Minibinder variants against the sulfurtransferase TusA homolog

This site on the sulfurtransferase TusA homolog from Chromatiaceae poses a problem of mixed chemistry. Its mostly helical surface sets hydrophobic side chains beside both acidic and basic ones, so a binder has to cover the greasy parts without stranding a charge away from water or a partner.

Target sequence: MSIVNYDIAIDATGLACPLPLLRIRKALAILEEGQVLYATATDPDSLRDIQAFSRITKNDLLESYEKESKYHFIIRKGTRTK

Starting binder, 66 residues: HPKSPAELKVDIRALLAEIRRLGQPVGLEFWSGLYEDAIANGGDRLDLRDFARLIAKFVRKARAAQ

Predicted structure:
Amino acid sequence: MSIVNYDIAIDATGLACPLPLLRIRKALAILEEGQVLYATATDPDSLRDIQAFSRITKNDLLESYEKESKYHFIIRKGTRTK
Amino acid sequence: HPKSPAELKVDIRALLAEIRRLGQPVGLEFWSGLYEDAIANGGDRLDLRDFARLIAKFVRKARAAQ
Repeated sequence: MSIVNYDIAIDATGLACPLPLLRIRKALAILEEGQVLYATATDPDSLRDIQAFSRITKNDLLESYEKESKYHFIIRKGTRTK
Repeated sequence: HPKSPAELKVDIRALLAEIRRLGQPVGLEFWSGLYEDAIANGGDRLDLRDFARLIAKFVRKARAAQ
């Protein structure tokens, strides 16, 4: 449904904290800088949690939206430490 | 008055110790690893505050499940 190109997609629906973050972290670990992760979740806290996670880990949350009772996230892998 | 990075690190270490006390090994591994990433990425600003809030939320939910 999204027209955004991505390199990996993960499904974190039905999972509660911290499991969606764990899956996102694992997926980002195998991506190269600038590559894009598409993630879905159903936990209503996911938007706030993933926003904070992205800031903490220096990855870019490019989009977030709710559609068909799911939360959708587009995350670009950022630069690691210096 | 906002907490300093040093004060936030003390709070985070206390929260990680609480996760260990609550018998949450998967959570402990995840949050400890994320903390190390935050420190390696120069987490001396809002990042530590957001991190402490996330851990505190996890601890609250874990205590309620006891």

The binder meets the target through its helices 2 and 3. Each step makes one mutation in the incumbent, the best design so far, and only a variant that outranks it takes its place. All structures and outcomes here are computed, with a predicted interface score deciding each comparison in place of an experiment.

1. L54→E, in helix 3, comes out behind in the prediction. The leucine rests against target D49 and A52, whereas the glutamate variant cannot be placed with confidence, so its contacts are unknown. A likely cause is that a negative charge replaces nonpolar surface right beside the target's acidic D49. The starting design remains the incumbent.

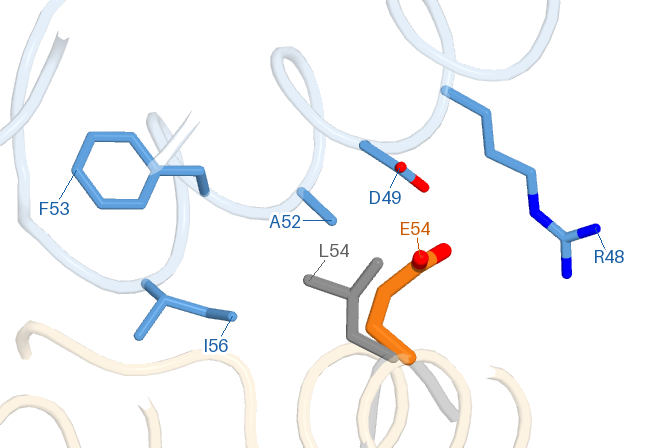
L54→E laid onto the earlier pose, with the old side chain gray, the new one orange, and target R48, D49, A52, F53 and I56 blue. Here and below, any dashes link polar atoms that lie close in one sampled model; the text follows the consensus of the predictions, so the two can differ.

2. With L54→N, predicted affinity decreases. The asparagine lies against target I56 instead of D49 and A52, and the whole binder shifts. Binder V26 gains target P18 and L19, and binder E29 gains target L22, but binder F30 and W31 leave target P18, and binder D47 loses its salt bridge to target K58. A short polar amide seems unable to seat helix 3 as leucine does. L54 stays.

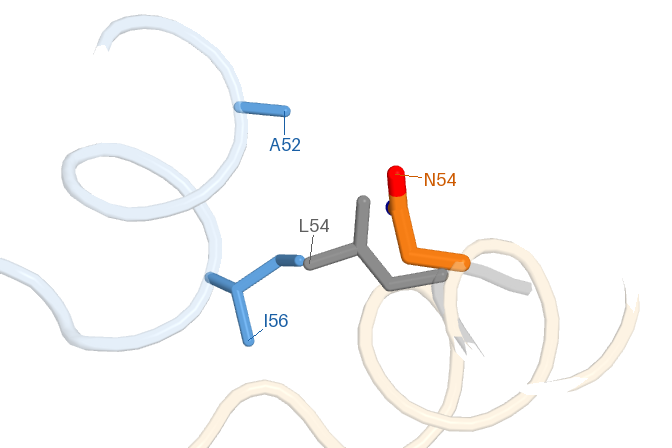
L54→N near target A52 and I56, with the old binder laid onto the new pose.

3. F30→Y, in helix 2, is far inferior by the score. The phenylalanine sits in a hydrophobic patch made of target P18, L21 and L22, and no reliable pose emerges for the tyrosine variant. Tyrosine adds only a hydroxyl, which suggests that the patch lacks either the room or a hydrogen-bond partner for it. F30 is retained.

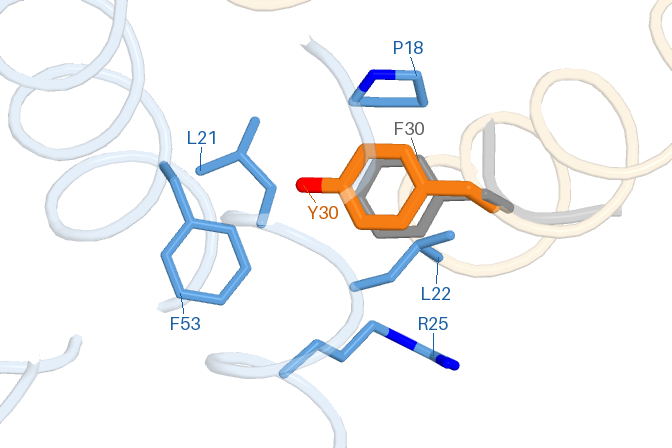
F30→Y among target P18, L21, L22, R25 and F53.

4. With L54→M, predicted affinity increases. Methionine touches target D49 and A52 just as leucine does, so the visible changes lie elsewhere. Binder F30 now reaches target F53, binder R53 leans on target R48, and the salt bridge from binder D47 moves from target K58 to R55. A flexible, unbranched side chain may let the helices settle better while keeping this spot nonpolar, which glutamate and asparagine do not. M54 is carried forward.

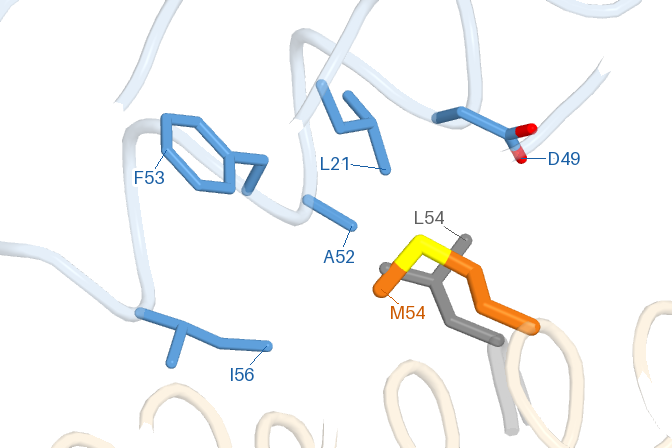
L54→M with target L21, D49, A52, F53 and I56.

5. R53→W, in helix 3, comes out behind in the prediction. The arginine lies against target R48, close to a like charge, but also forms a salt bridge with target D49. Tryptophan keeps the contact with R48 and removes repulsion and salt bridge together. In this background, the lost attraction apparently matters more than the relief. The incumbent keeps R53.

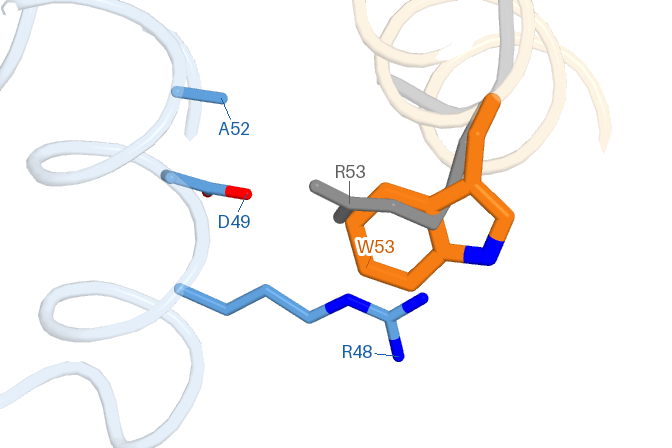
R53→W beside target R48, D49 and A52.

6. K57→R, one turn along helix 3, is superior by the score. Arginine preserves the lysine's salt bridges to target D45 and D49 and adds close contact with target D45 and R48, despite the latter's positive charge. Binder F58 picks up target C17, while binder R53 gives up its interactions with target R48 and D49. The broad, flat guanidinium group probably spans the acidic pair better than lysine's compact amine. R57 joins M54 in the incumbent.

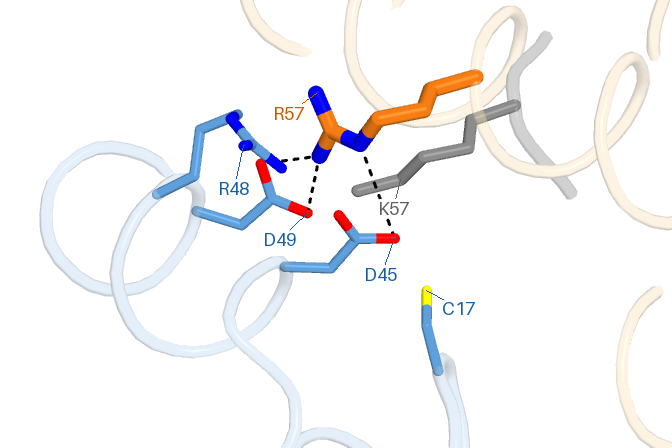
K57→R with target C17, D45, R48 and D49.

7. L46→E, early in helix 3, leaves predicted affinity about the same. The leucine only grazes target R55, and the glutamate lies more fully against it without forming a salt bridge. Opposite charges might be expected to help, but at what seems to be the rim of the interface, water may screen much of the attraction. L46 stays.

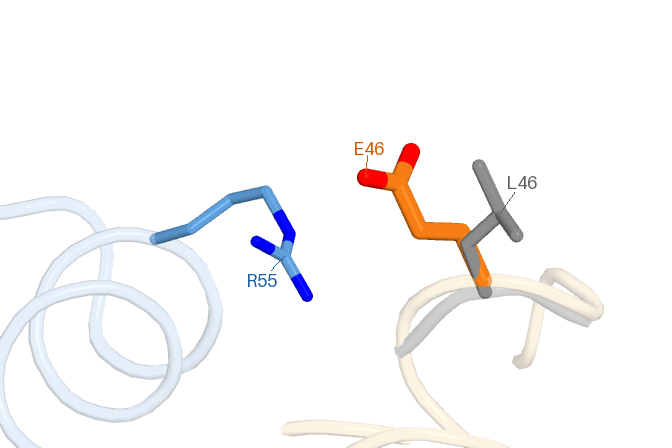
L46→E next to target R55.

8. For A38→Y, in helix 2, predicted affinity is much lower. The alanine just brushes target I56, and the tyrosine finds no lasting contact with the target. Although binder M54 gains target A52, binder L34 comes away from target I56, and binder N41 loses both its hydrogen bond to the I56 backbone and its contact with target K58. The bulky ring probably keeps this end of the helix from approaching closely. A38 is retained.

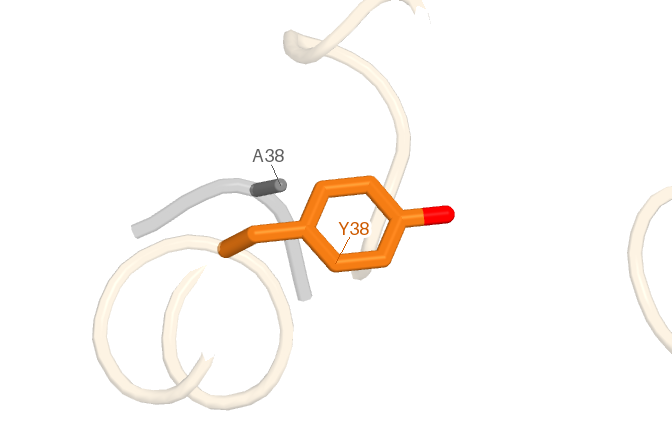
A38→Y with the old binder laid onto the new pose and no target residue near enough to draw.

9. N41→Y, at the end of helix 2, falls far behind in the prediction. The asparagine hydrogen-bonds to the backbone of target I56 and rests against target K58. Tyrosine does neither and lies against target R80 instead. Binder F51 gains target I56, but binder F30 loses target F53. The new contacts appear to be a poor substitute for a well-placed backbone hydrogen bond. The incumbent is unchanged.

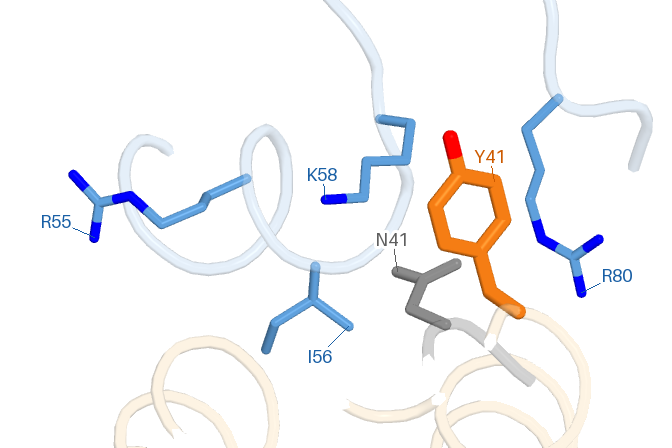
N41→Y with target R55, I56, K58 and R80.

10. L46→D comes out about level with the incumbent in the prediction. Like the leucine, the aspartate makes only glancing contact with target R55. Together with the glutamate result, this suggests that position 46 contributes little, whether it carries leucine or an acid. The mutation is not carried forward.

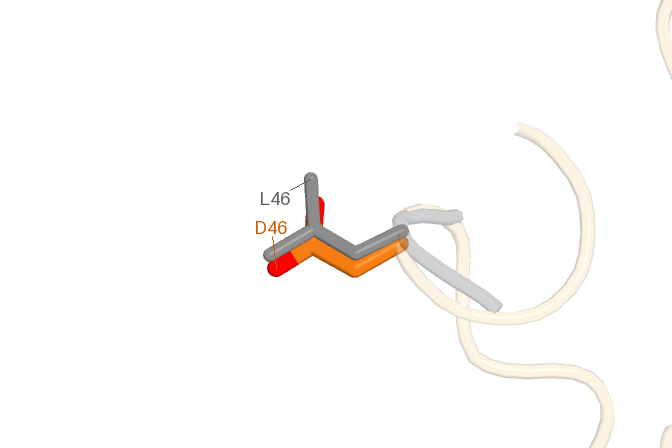
L46→D, with no target residue close enough to be shown.

11. With R57→I, predicted affinity decreases sharply. The arginine pairs with target D45 and D49 and lies along target R48, whereas isoleucine holds no consistent contact with the target. Binder M54 gains target A52, but that does not compensate. A short, branched hydrocarbon presumably leaves the acidic pair without one of its main countercharges. R57 stays.

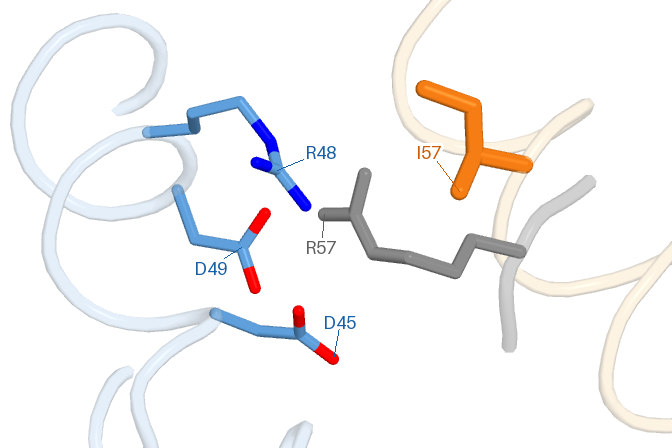
R57→I facing target D45, R48 and D49.

12. F30→I is far inferior by the score. Isoleucine still touches target P18 and L22, but not L21 and F53, which the ring also reaches. Binder W31 gains target L21 and binder D37 gains target T57, while binder L34, D50 and F58 lose target I56, A52 and C17, respectively. Hydrophobicity alone seems insufficient. Read alongside the tyrosine result, this points to a patch that suits a flat, wholly nonpolar ring. F30 is retained.

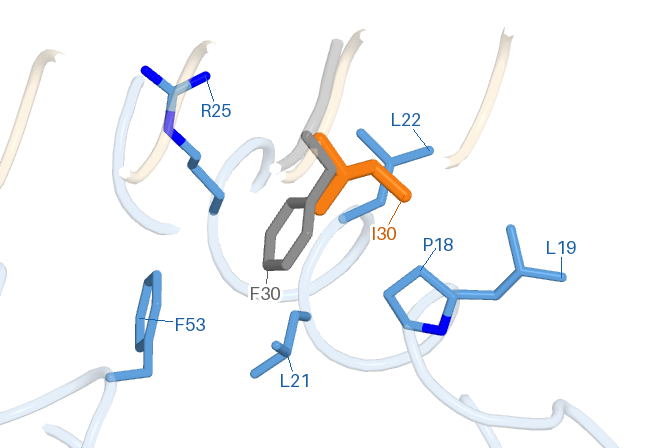
F30→I among target P18, L19, L21, L22, R25 and F53.

13. Predicted affinity is lower for R57→N. A hydrogen bond to target D45 replaces the salt bridges to target D45 and D49. Elsewhere, binder M54 gains target A52, and binder R53 comes near the like charge of target R48. The remaining polar link may explain why asparagine costs less than isoleucine, though it lacks arginine's reach and charge. The incumbent keeps R57.

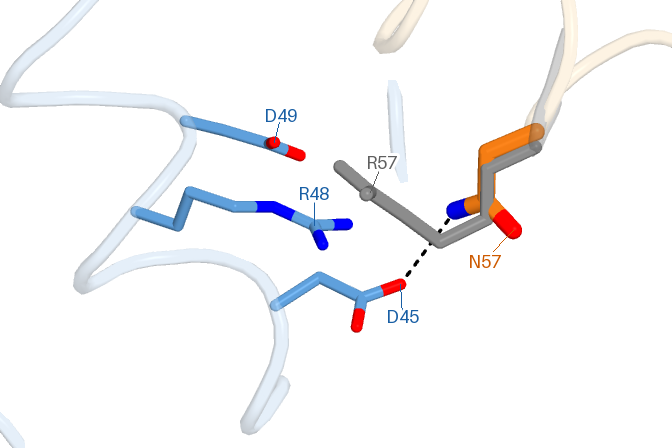
R57→N facing target D45, R48 and D49.

14. V26→F, early in helix 2, comes out far behind in the prediction. The valine skims target L19 and L22, yet the larger phenylalanine settles on neither. Over on helix 3, binder D50 loses target A52 and binder R57 no longer lies against target R48. The ring may disturb how the binder sits, but these modest changes do not fully explain so large a drop. V26 stays.

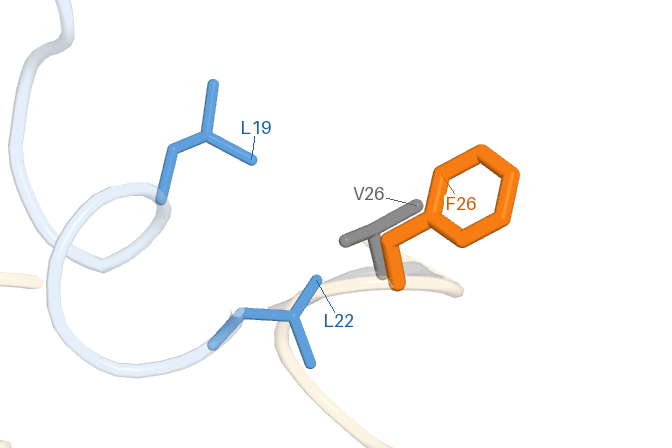
V26→F near target L19 and L22.

15. With N41→Q, predicted affinity decreases greatly. Glutamine offers the same amide one methylene farther out, but it loses the hydrogen bond to the target I56 backbone and only brushes target I56, T57, K58 and T81. Binder D50 also leaves target A52. In return, binder F30 forms a backbone hydrogen bond with target R25, binder D47 pairs with target K58, and binder F51 meets target I56. Since tyrosine also forfeits the bond to I56, asparagine's exact reach is probably what counts. N41 is retained.

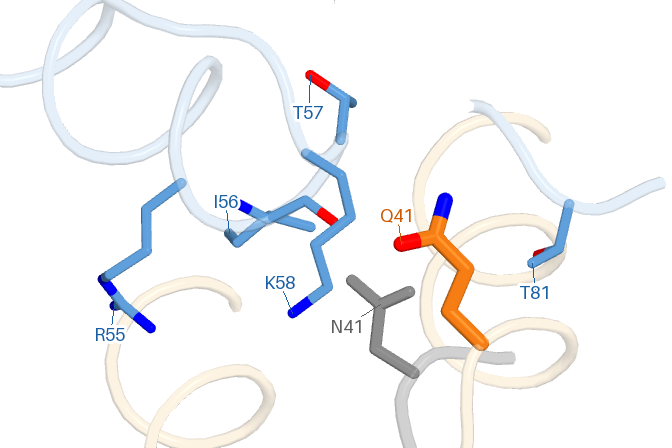
N41→Q with target R55, I56, T57, K58 and T81.

16. F51→L, in helix 3, comes out ahead in the prediction. Old and new side chains alike make only marginal contact with target I56, and the visible gain is binder M54 settling against target A52. The smaller residue may let its neighbors fit more closely. However, that same gain appears in several losing variants, so the contacts do not really explain the result. L51 enters the incumbent.

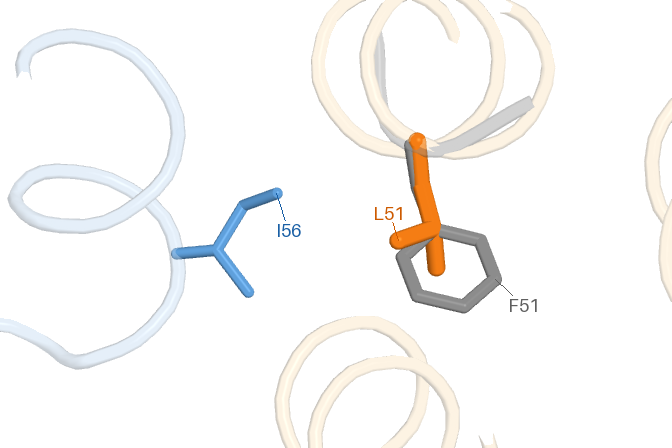
F51→L beside target I56.

The best design overall carries L54→M, K57→R and F51→L. Its predicted affinity is far higher than that of the starting binder, and its interface is modelled with confidence.

Final binder: HPKSPAELKVDIRALLAEIRRLGQPVGLEFWSGLYEDAIANGGDRLDLRDLARMIARFVRKARAAQ

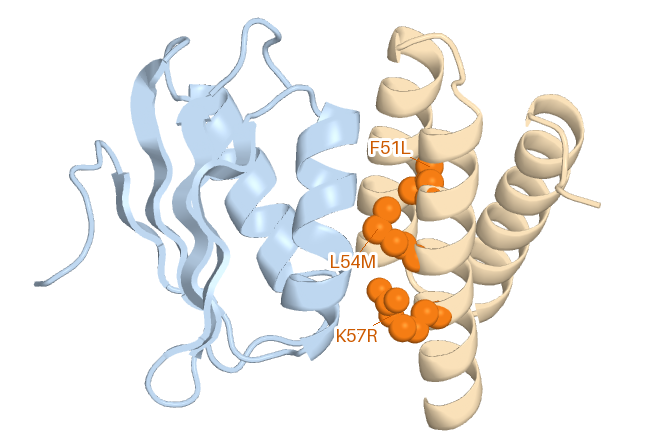
The whole final complex, with the target pale blue, the binder pale orange, and the side chains that differ from the start as orange spheres.

Against this target, the predictions favor a closely fitted nonpolar center. Phenylalanine at binder position 30 covers target P18, L21, L22, R25 and F53, and methionine at 54 lies against target D49 and A52. Leucine is preferred to phenylalanine at 51. Binder W31, L34 and F58 extend the hydrophobic contact, although no step tests them.

Around that center, the predictions favor polar groups of matching charge and length: arginine at binder position 57 for target D45 and D49, and asparagine at 41 for the backbone of target I56. Further modelled salt bridges, also untested, join binder D37 to target R25, binder D47 and D50 to target R55, and binder K61 to target D45. Binder position 46 accepts leucine or either acid. The changes to avoid in the binder are tyrosine or isoleucine at 30, acidic or polar residues at 54, uncharged residues at 57, longer side chains at 41, tryptophan at 53, and aromatic rings in place of the small residues at 26 and 38.